The target is YbeY, an rRNA maturation RNase from Candidatus Giovannonibacteria. The site spans several strands, a neighboring helix and nearby loops, mixing hydrophobic side chains with charged ones.

Target sequence: MLSIVKISKAKIPRFPYHAMMEKVLGGKYDLEVIFATPAMIKKIYRKNTNVLSFNLSGAQGQIFLEPNLIKKEAPLYNRSFRDHLWALYVHGLLHLQGFTHSRGMEIMEKKLCRGI

The starting design is a 64-residue minibinder: EMTAHEILEAIKKNPKLKKEFEKKVREFRAKFKDEYKKGNAEKIVEKFIDFVKEFRKEHPEVFQ

Co-folded model of the target and the binder:
């Protein structure tokens, strides 16, 4: 199950969030995706950041995305806001799946993002 | 004072604490399921942050 929580006032791009979650995590995973404000992120992490992922159990997790920072940094990655947000969402899913920061994770992230 | 992120990372590293936390997360989500549908989602996310901090307080021997 996928729950989308829009706390940020930013316009959120339409993507197949649910289908990608099922592809990476399976159909039995319960995912909450929160489009957060900087203030909410700072309550969780001490400073603002673009993405946070929390695996709350083997079948439950959260991804926090901060769209204003994502939009601001997207040109640094030669990406539109839309593409950068999607890349960070996929990155968050791979973290929940148990990938570490590695070459394997980077390769899988690029593979999954090409279908967009 | 530990952030929710630091508490969650510490729970992840402690298998016994992780099992207890997972049970309480299921109870939290069941309790607030209908509140998400009513558009109270920001408040429920904030309550979850507080719940994580309260879980830390319930285990002072682990979290010093």
């Amino acid at each position: 199950m996928l729950s989308i929580v829009k706390i940020s006032k930013a316009k959120i791009p339409r993507f197949p969030y649910h289908a990608m979650m099922e592809k990476v995590l399976g159909g039995k995973y319960d995912l909450e995706v929160i489009f957060a404000t900087p203030a909410m992120i700072k309550k969780i992490y001490r400073k603002n950041t673009n993405v946070l992922s929390f695996n709350l159990s083997g079948a439950q997790g959260q991804i926090f995305l901060e769209p204003n920072l994502i939009k601001k940094e997207a040109p640094l990655y030669n990406r539109s806001f839309r593409d950068h947000l999607w890349a960070l969402y996929v990155h968050g899913l791979l973290h929940l799946q148990g990938f570490t920061h590695s070459r394997g994770m980077e390769i899988m992230e690029k593979k999954l993002c090409r279908g967009i | 004072e530990m952030t929710a992120h630091e508490i969650l990372e510490a729970i992840k590293k402690n298998p016994k604490l992780k099992k207890e936390f997972e049970k309480k997360v299921r109870e939290f989500r069941a309790k607030f399921k209908d509140e998400y549908k009513k558009g109270n989602a920001e408040k429920i996310v904030e309550k979850f942050i507080d719940f994580v901090k309260e879980f830390r307080k319930e285990h002072p021997e682990v979290f010093q």

Binder helix 1 sits against target I44, Y45 and F54, helix 2 runs past target L56, D30 and E32, and helix 3 reaches target I7, M40 and F64. The structures and binding effects here all come from computation, not experiment. Each variant is built from, and compared with, the best design so far, called the parent sequence.

Is binding stronger or weaker with E1D/H5I/I49L?

Prediction: Weaker. Binder D1 keeps a backbone hydrogen bond to target R46, and L49 on helix 3 still rests on target I44. Isoleucine at position 5 in helix 1, however, loses the histidine's packing and backbone hydrogen bond with target I44, and binder R29 also sheds contacts. These losses may explain the drop, though no mutation is tested alone.

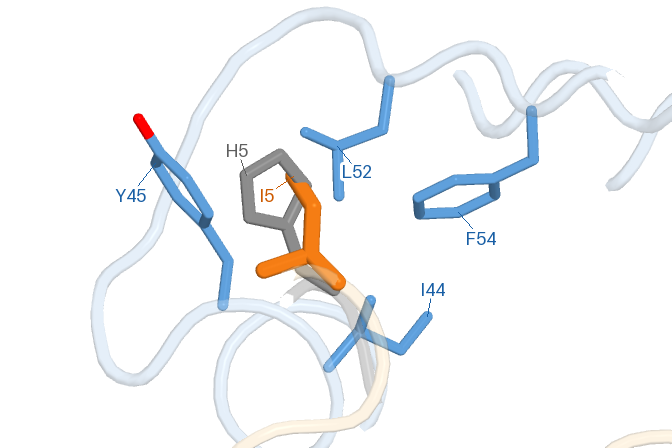
H5I beside target I44, Y45, L52 and F54, with the old side chain in gray, the new one in orange and target residues in blue. Dashes in these pictures mark polar contacts in a single prediction; the text follows the consensus of the predictions, so the two can differ.

Does R26G/Y36L loosen the binder's hold?

Prediction: No, the hold is about the same. In helix 2, position 26 only grazes target Q60 either way. Leucine gives up Y36's hydrogen bond to target E32, which suggests that bond is dispensable here. The parent sequence stays.

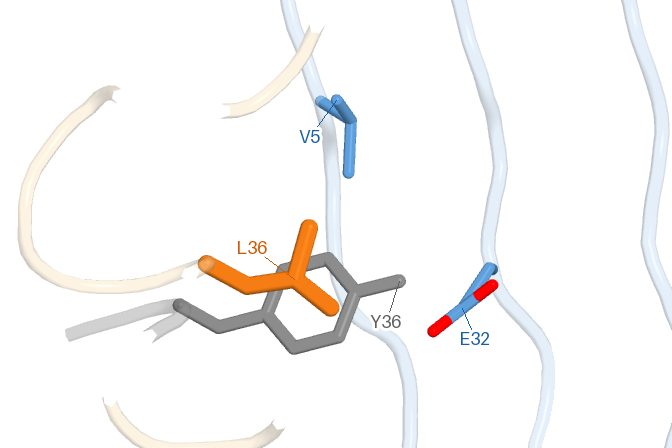
Y36L next to target V5 and E32.

Will F21Q/R26P/R29L let the binder engage more strongly?

Prediction: No, far less strongly, and no reliable bound structure emerges. All three mutations lie in helix 2. Leucine cannot replace R29's salt bridge to target D30, proline tends to break helices, and glutamine removes an aromatic ring near target L56. Any of these could contribute.

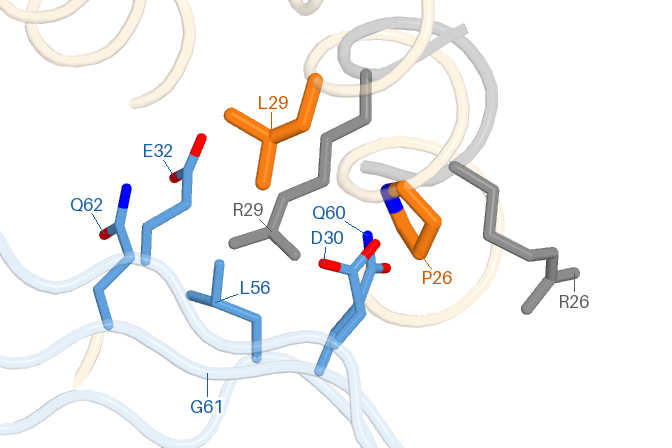
R26P and R29L near target D30, E32, L56 and Q60.

Stronger or weaker: which describes binding with F48R?

Prediction: Far weaker. In the parent sequence, F48 on helix 3 lies against target L56 and Q62. With arginine there, the binder cannot be placed with confidence, probably because a charged group is a poor partner for the target's leucine.

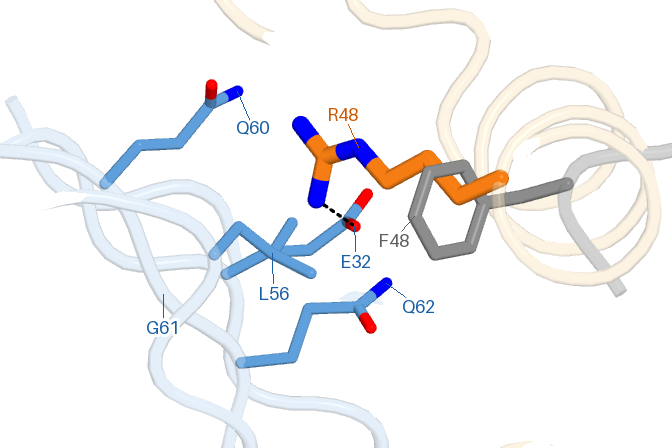
F48R with target E32, L56, Q60 and Q62.

Does H5Y/V45I reduce the binder's grip?

Prediction: No, the grip becomes firmer. In helix 1, Y5 keeps the histidine's contacts with target I44, Y45 and F54 and also reaches L52. In helix 3, I45 stays on target M40 and F64 while trading I7 for V5 and I34. Both larger side chains plausibly cover hydrophobic surface better, though their effects cannot be separated. Both join the parent sequence.

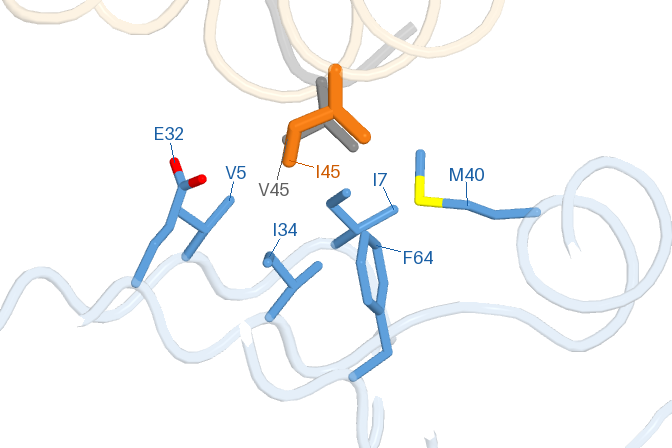
V45I among target V5, I7, I34, M40 and F64.

Will V25Y make the binder engage more strongly?

Prediction: Yes, more strongly. Valine at this helix 2 position contacts only target L56, whereas tyrosine spans L56 and Q60. Binder L8 and F21 also settle against target L56, so the gain may come from enclosing that leucine more fully. V25Y is carried forward.

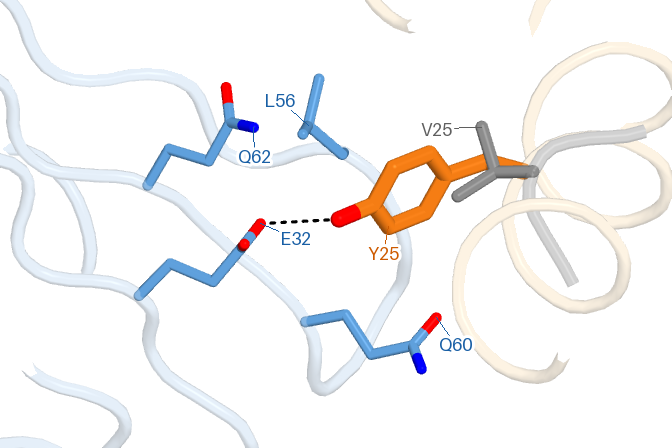
V25Y alongside target E32, L56, Q60 and Q62.

Is binding stronger or weaker in the E1D/K18F/F48R variant?

Prediction: Far weaker. Binder D1 keeps its bond to target R46, and F18 gains contacts with target N55, L56 and S57. But R48 leaves target L56 and pairs with target E32, which loses its salt bridge to binder R29. Given its earlier result, F48R is the likeliest cause.

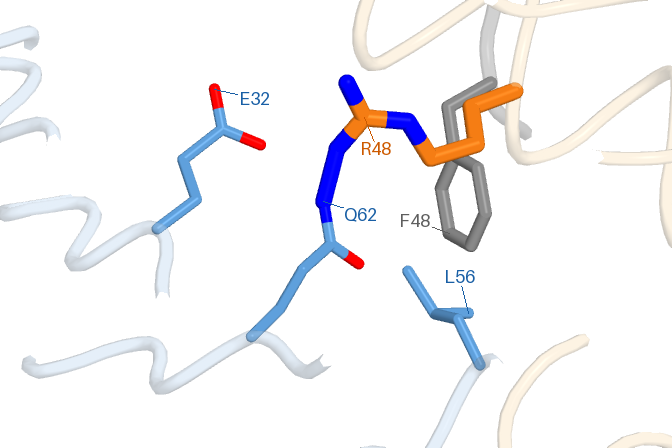
The F48R mutation of this variant, near target E32, L56 and Q62.

Does F48R alone weaken the hold of the current parent sequence?

Prediction: Yes, greatly. Again the arginine forms a salt bridge with target E32 while binder R29 loses its own, and the ring's packing on target L56 and Q62 disappears. A new salt bridge seems to be worth little when it displaces another and costs a hydrophobic contact.

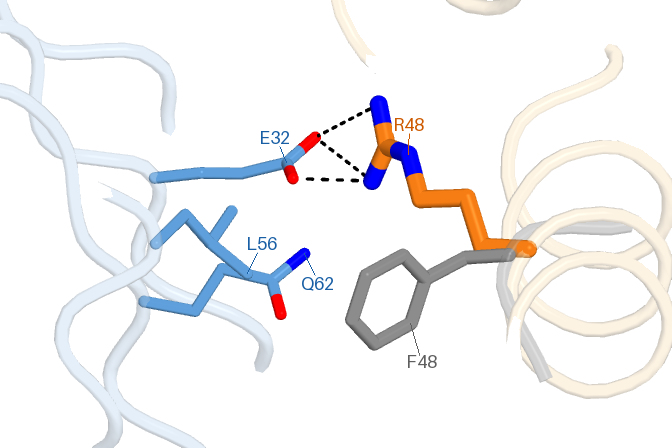
A close view of F48R and target E32, L56 and Q62.

Will E9K/Y25V strengthen the interaction?

Prediction: No, it weakens it. Binder position 9, in helix 1, makes no lasting contact with the target before or after. Returning to valine at 25 drops the contact with target Q60, and binder L8 slips off target L56. That reversal is a plausible cause, but an indirect effect of the charge swap remains possible.

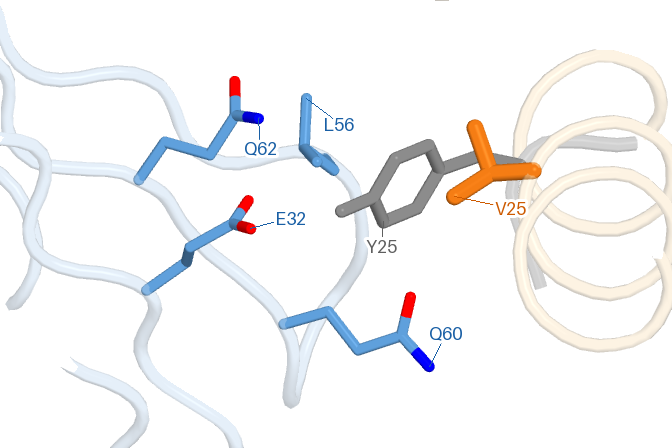
Y25V beside target E32, L56, Q60 and Q62.

Which way does binding go with K12E/Y25V/F48R, stronger or weaker?

Prediction: Far weaker, with no dependable model of the complex. Binder K12, in helix 1, has no persistent contact to lose, but the other mutations remove two aromatic rings that lie against target L56. F48R alone is already very damaging, so it could account for the result.

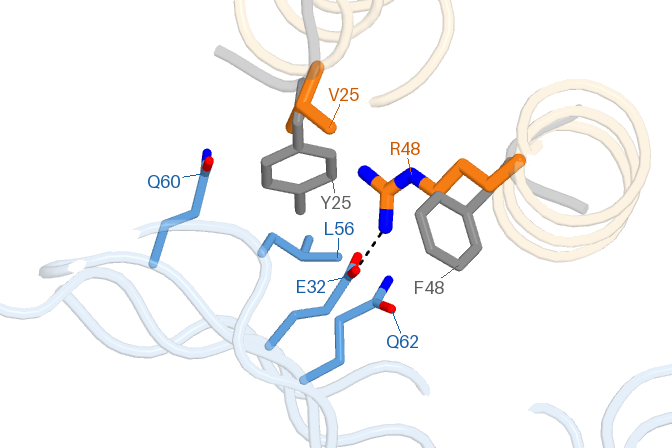
Y25V and F48R with target E32, L56, Q60 and Q62.

Does N14D/Y25V/A41Y reduce how well the binder holds on?

Prediction: Yes, the hold is reduced. Binder loop position 14 stays off the interface, and Y41 on helix 3 gains packing on target V5. Meanwhile binder V25 only brushes target L56 and Q60, and binder L8 again leaves L56. Thinner coverage there may outweigh the new contact.

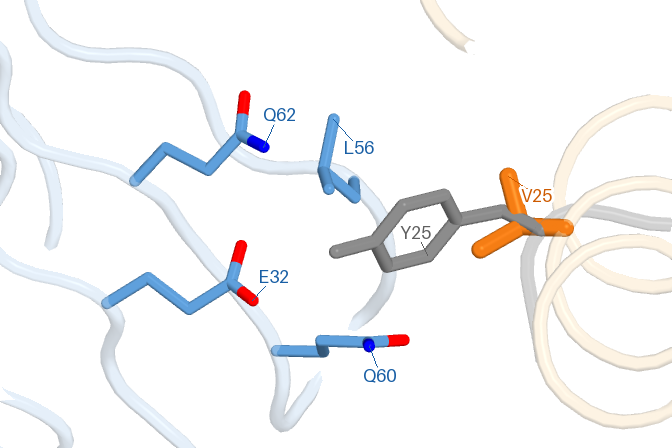
This variant's Y25V mutation, near target E32, L56, Q60 and Q62.

Will Y25R help the binder engage the target?

Prediction: No, it engages far less strongly. Arginine still lies against target L56 and even hydrogen bonds to Q60, so its own contacts do not explain so large a drop. Binder F21 loses target L56 and binder R29 loses packing on target E32, hinting that the extra charge disturbs its neighbors.

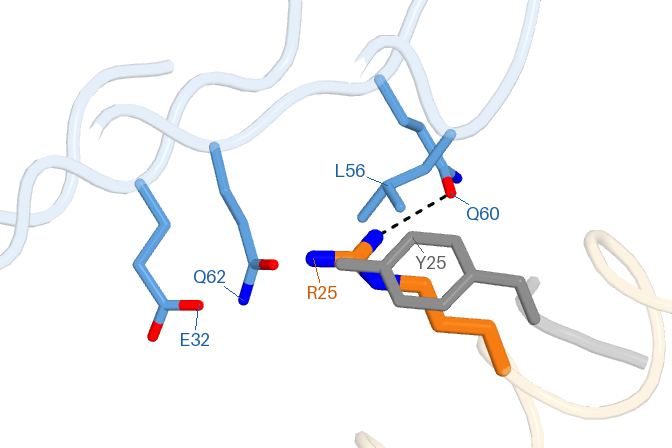
Y25R next to target E32, L56, Q60 and Q62.

Does M2R/R29W give stronger or weaker binding?

Prediction: Far weaker, and the binder's placement becomes uncertain. Binder M2 only skims target R46, whereas R29 forms salt bridges with target D30 and E32 and a hydrogen bond to S3. Bulky, uncharged tryptophan cannot reproduce that network, making R29W the main suspect.

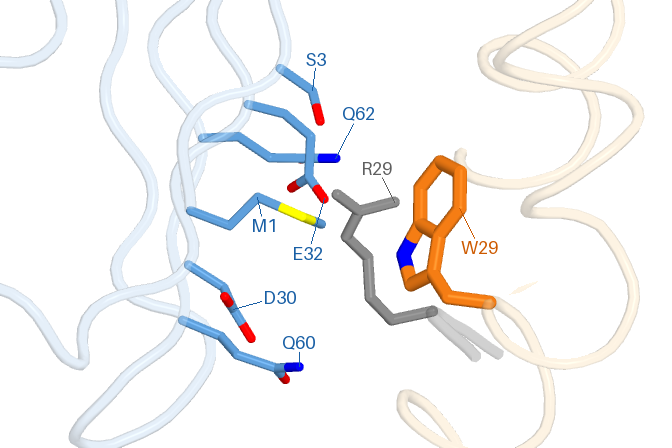
R29W among target M1, S3, D30 and E32.

Does Y5E/K33L/I49T loosen the grip?

Prediction: Yes, severely, leaving no trustworthy bound structure. Y5E puts a charge where a ring covered target I44, Y45, L52 and F54. I49T offers target I44 a smaller, more polar partner, and K33L changes the side chain resting on target M1. Lost hydrophobic packing is a reasonable guess at the cause.

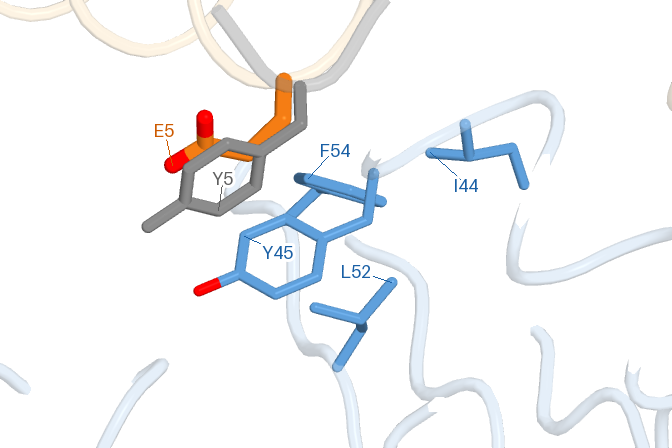
Y5E with target I44, Y45, L52 and F54.

Will K18F/E22A/K33R let the binder engage more strongly?

Prediction: Yes, more strongly. Along helix 2, F18 lies across target N55, L56 and S57, where lysine made no consistent contact. A22 keeps the contact with target S57, and R33 stays on target M1 while adding a salt bridge to D30. The added packing and charge pairing may both help. All three mutations enter the parent sequence.

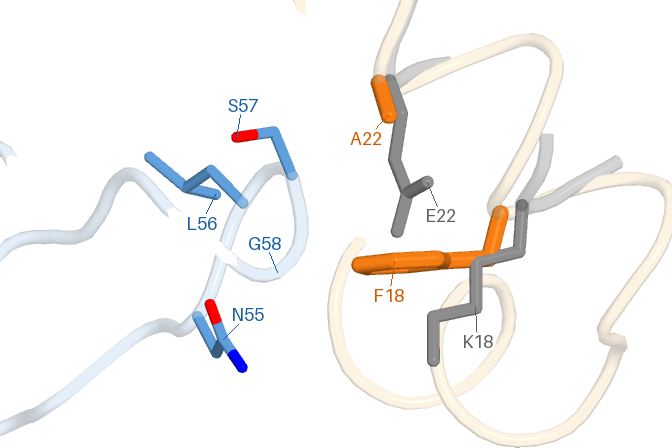
K18F and E22A alongside target N55, L56, S57 and G58.

Is binding stronger or weaker with Y25V alone?

Prediction: Neither; about equal. Valine keeps target L56 but loses the tyrosine's packing on target Q60 and the hydrogen bond it now makes to E32. Perhaps binder F18 covers target L56 well enough to compensate, or perhaps the accompanying mutations caused the earlier Y25V losses. The parent sequence keeps Y25.

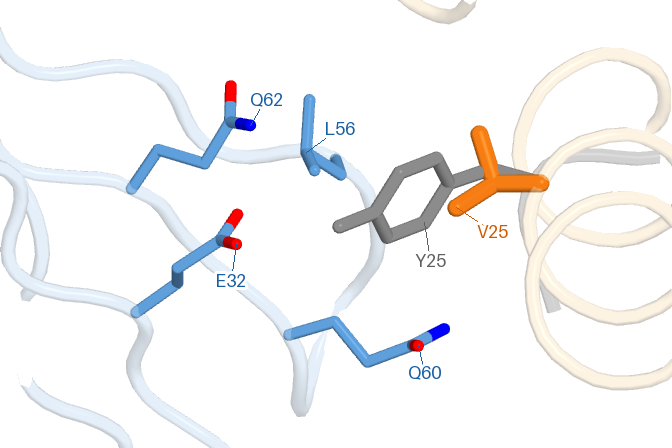
A close view of Y25V and target E32, L56, Q60 and Q62.

Does R26A/A41H weaken the hold?

Prediction: No, it is essentially unaffected. Alanine gives up R26's contact with target S57, while H41 packs against target V5, which the smaller A41 hardly reaches. Either both contacts are minor or the changes offset each other. Neither mutation is kept.

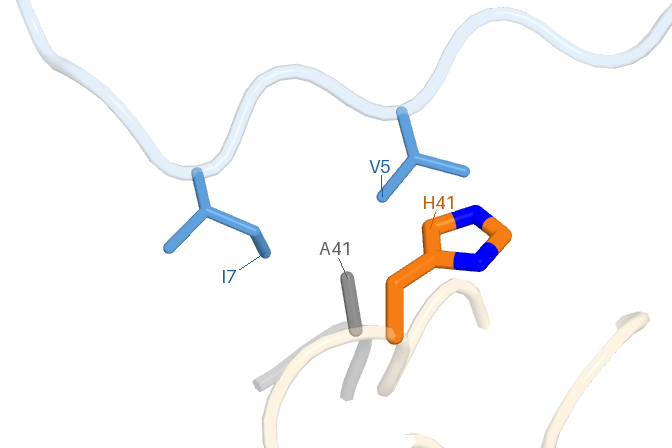
A41H beside target V5 and I7.

Will E46Y make the interaction stronger?

Prediction: No, it is about as strong. On helix 3, a salt bridge to target K43 gives way to tyrosine packing against target M40 and K43. The exchange appears roughly even, and the parent sequence stands.

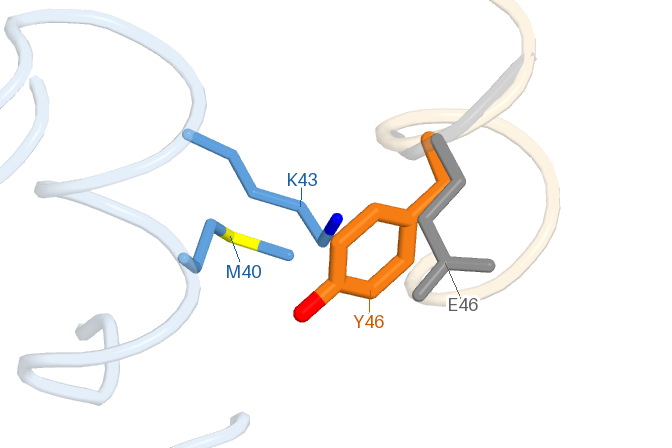
E46Y next to target M40 and K43.

Stronger or weaker: which fits binding with Y25V/F48R?

Prediction: Far weaker. Binder V25 still touches target L56, but R48 abandons target L56 and Q62 for a salt bridge with E32. Since Y25V alone changes little in this parent sequence, the loss points to F48R.

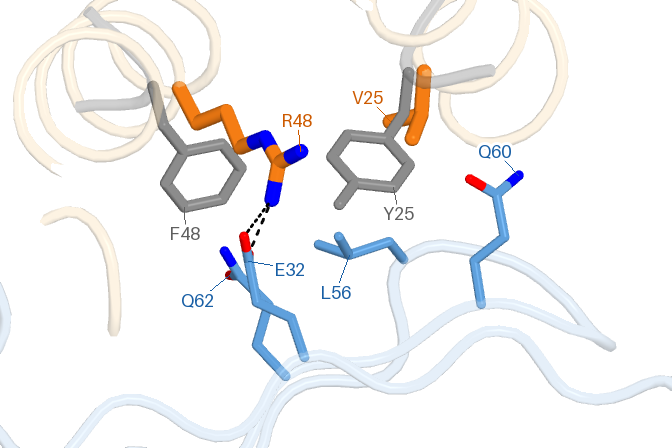
Y25V and F48R near target E32, L56, Q60 and Q62.

The best design overall is H5Y/K18F/E22A/V25Y/K33R/V45I, predicted to bind far better than the start, with a confidently modelled interface.

Final sequence: EMTAYEILEAIKKNPKLFKEFAKKYREFRAKFRDEYKKGNAEKIIEKFIDFVKEFRKEHPEVFQ

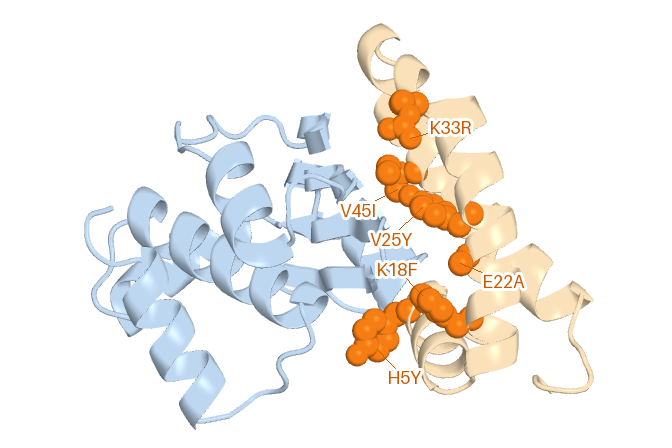
The whole final complex, with the target in pale blue, the binder in pale orange and the side chains that differ from the start as orange spheres.

So what does this target want from a binder?

The predictions favor hydrophobic coverage of target L56. Binder F48 appears central, since every variant with arginine there fares far worse, and L8, F18, F21 and Y25 surround the same leucine. At position 25, tyrosine is predicted to beat valine at first and to match it once K18F/E22A/K33R is present, while arginine is strongly disfavored.

They also favor a ring at binder position 5, over target I44, Y45, L52 and F54, together with isoleucine at 45, against target I34, M40 and F64. The acidic target residues D30 and E32 seem best served by binder R29, with R33 adding a second salt bridge to D30, although the evidence for these positions comes from combined mutations.

Binder positions 36, 41 and 46 look more forgiving, as does 26 with glycine or alanine. The changes to avoid, by these predictions, are charges at 5, 25 or 48, the loss of arginine at 29 and probably proline within helix 2.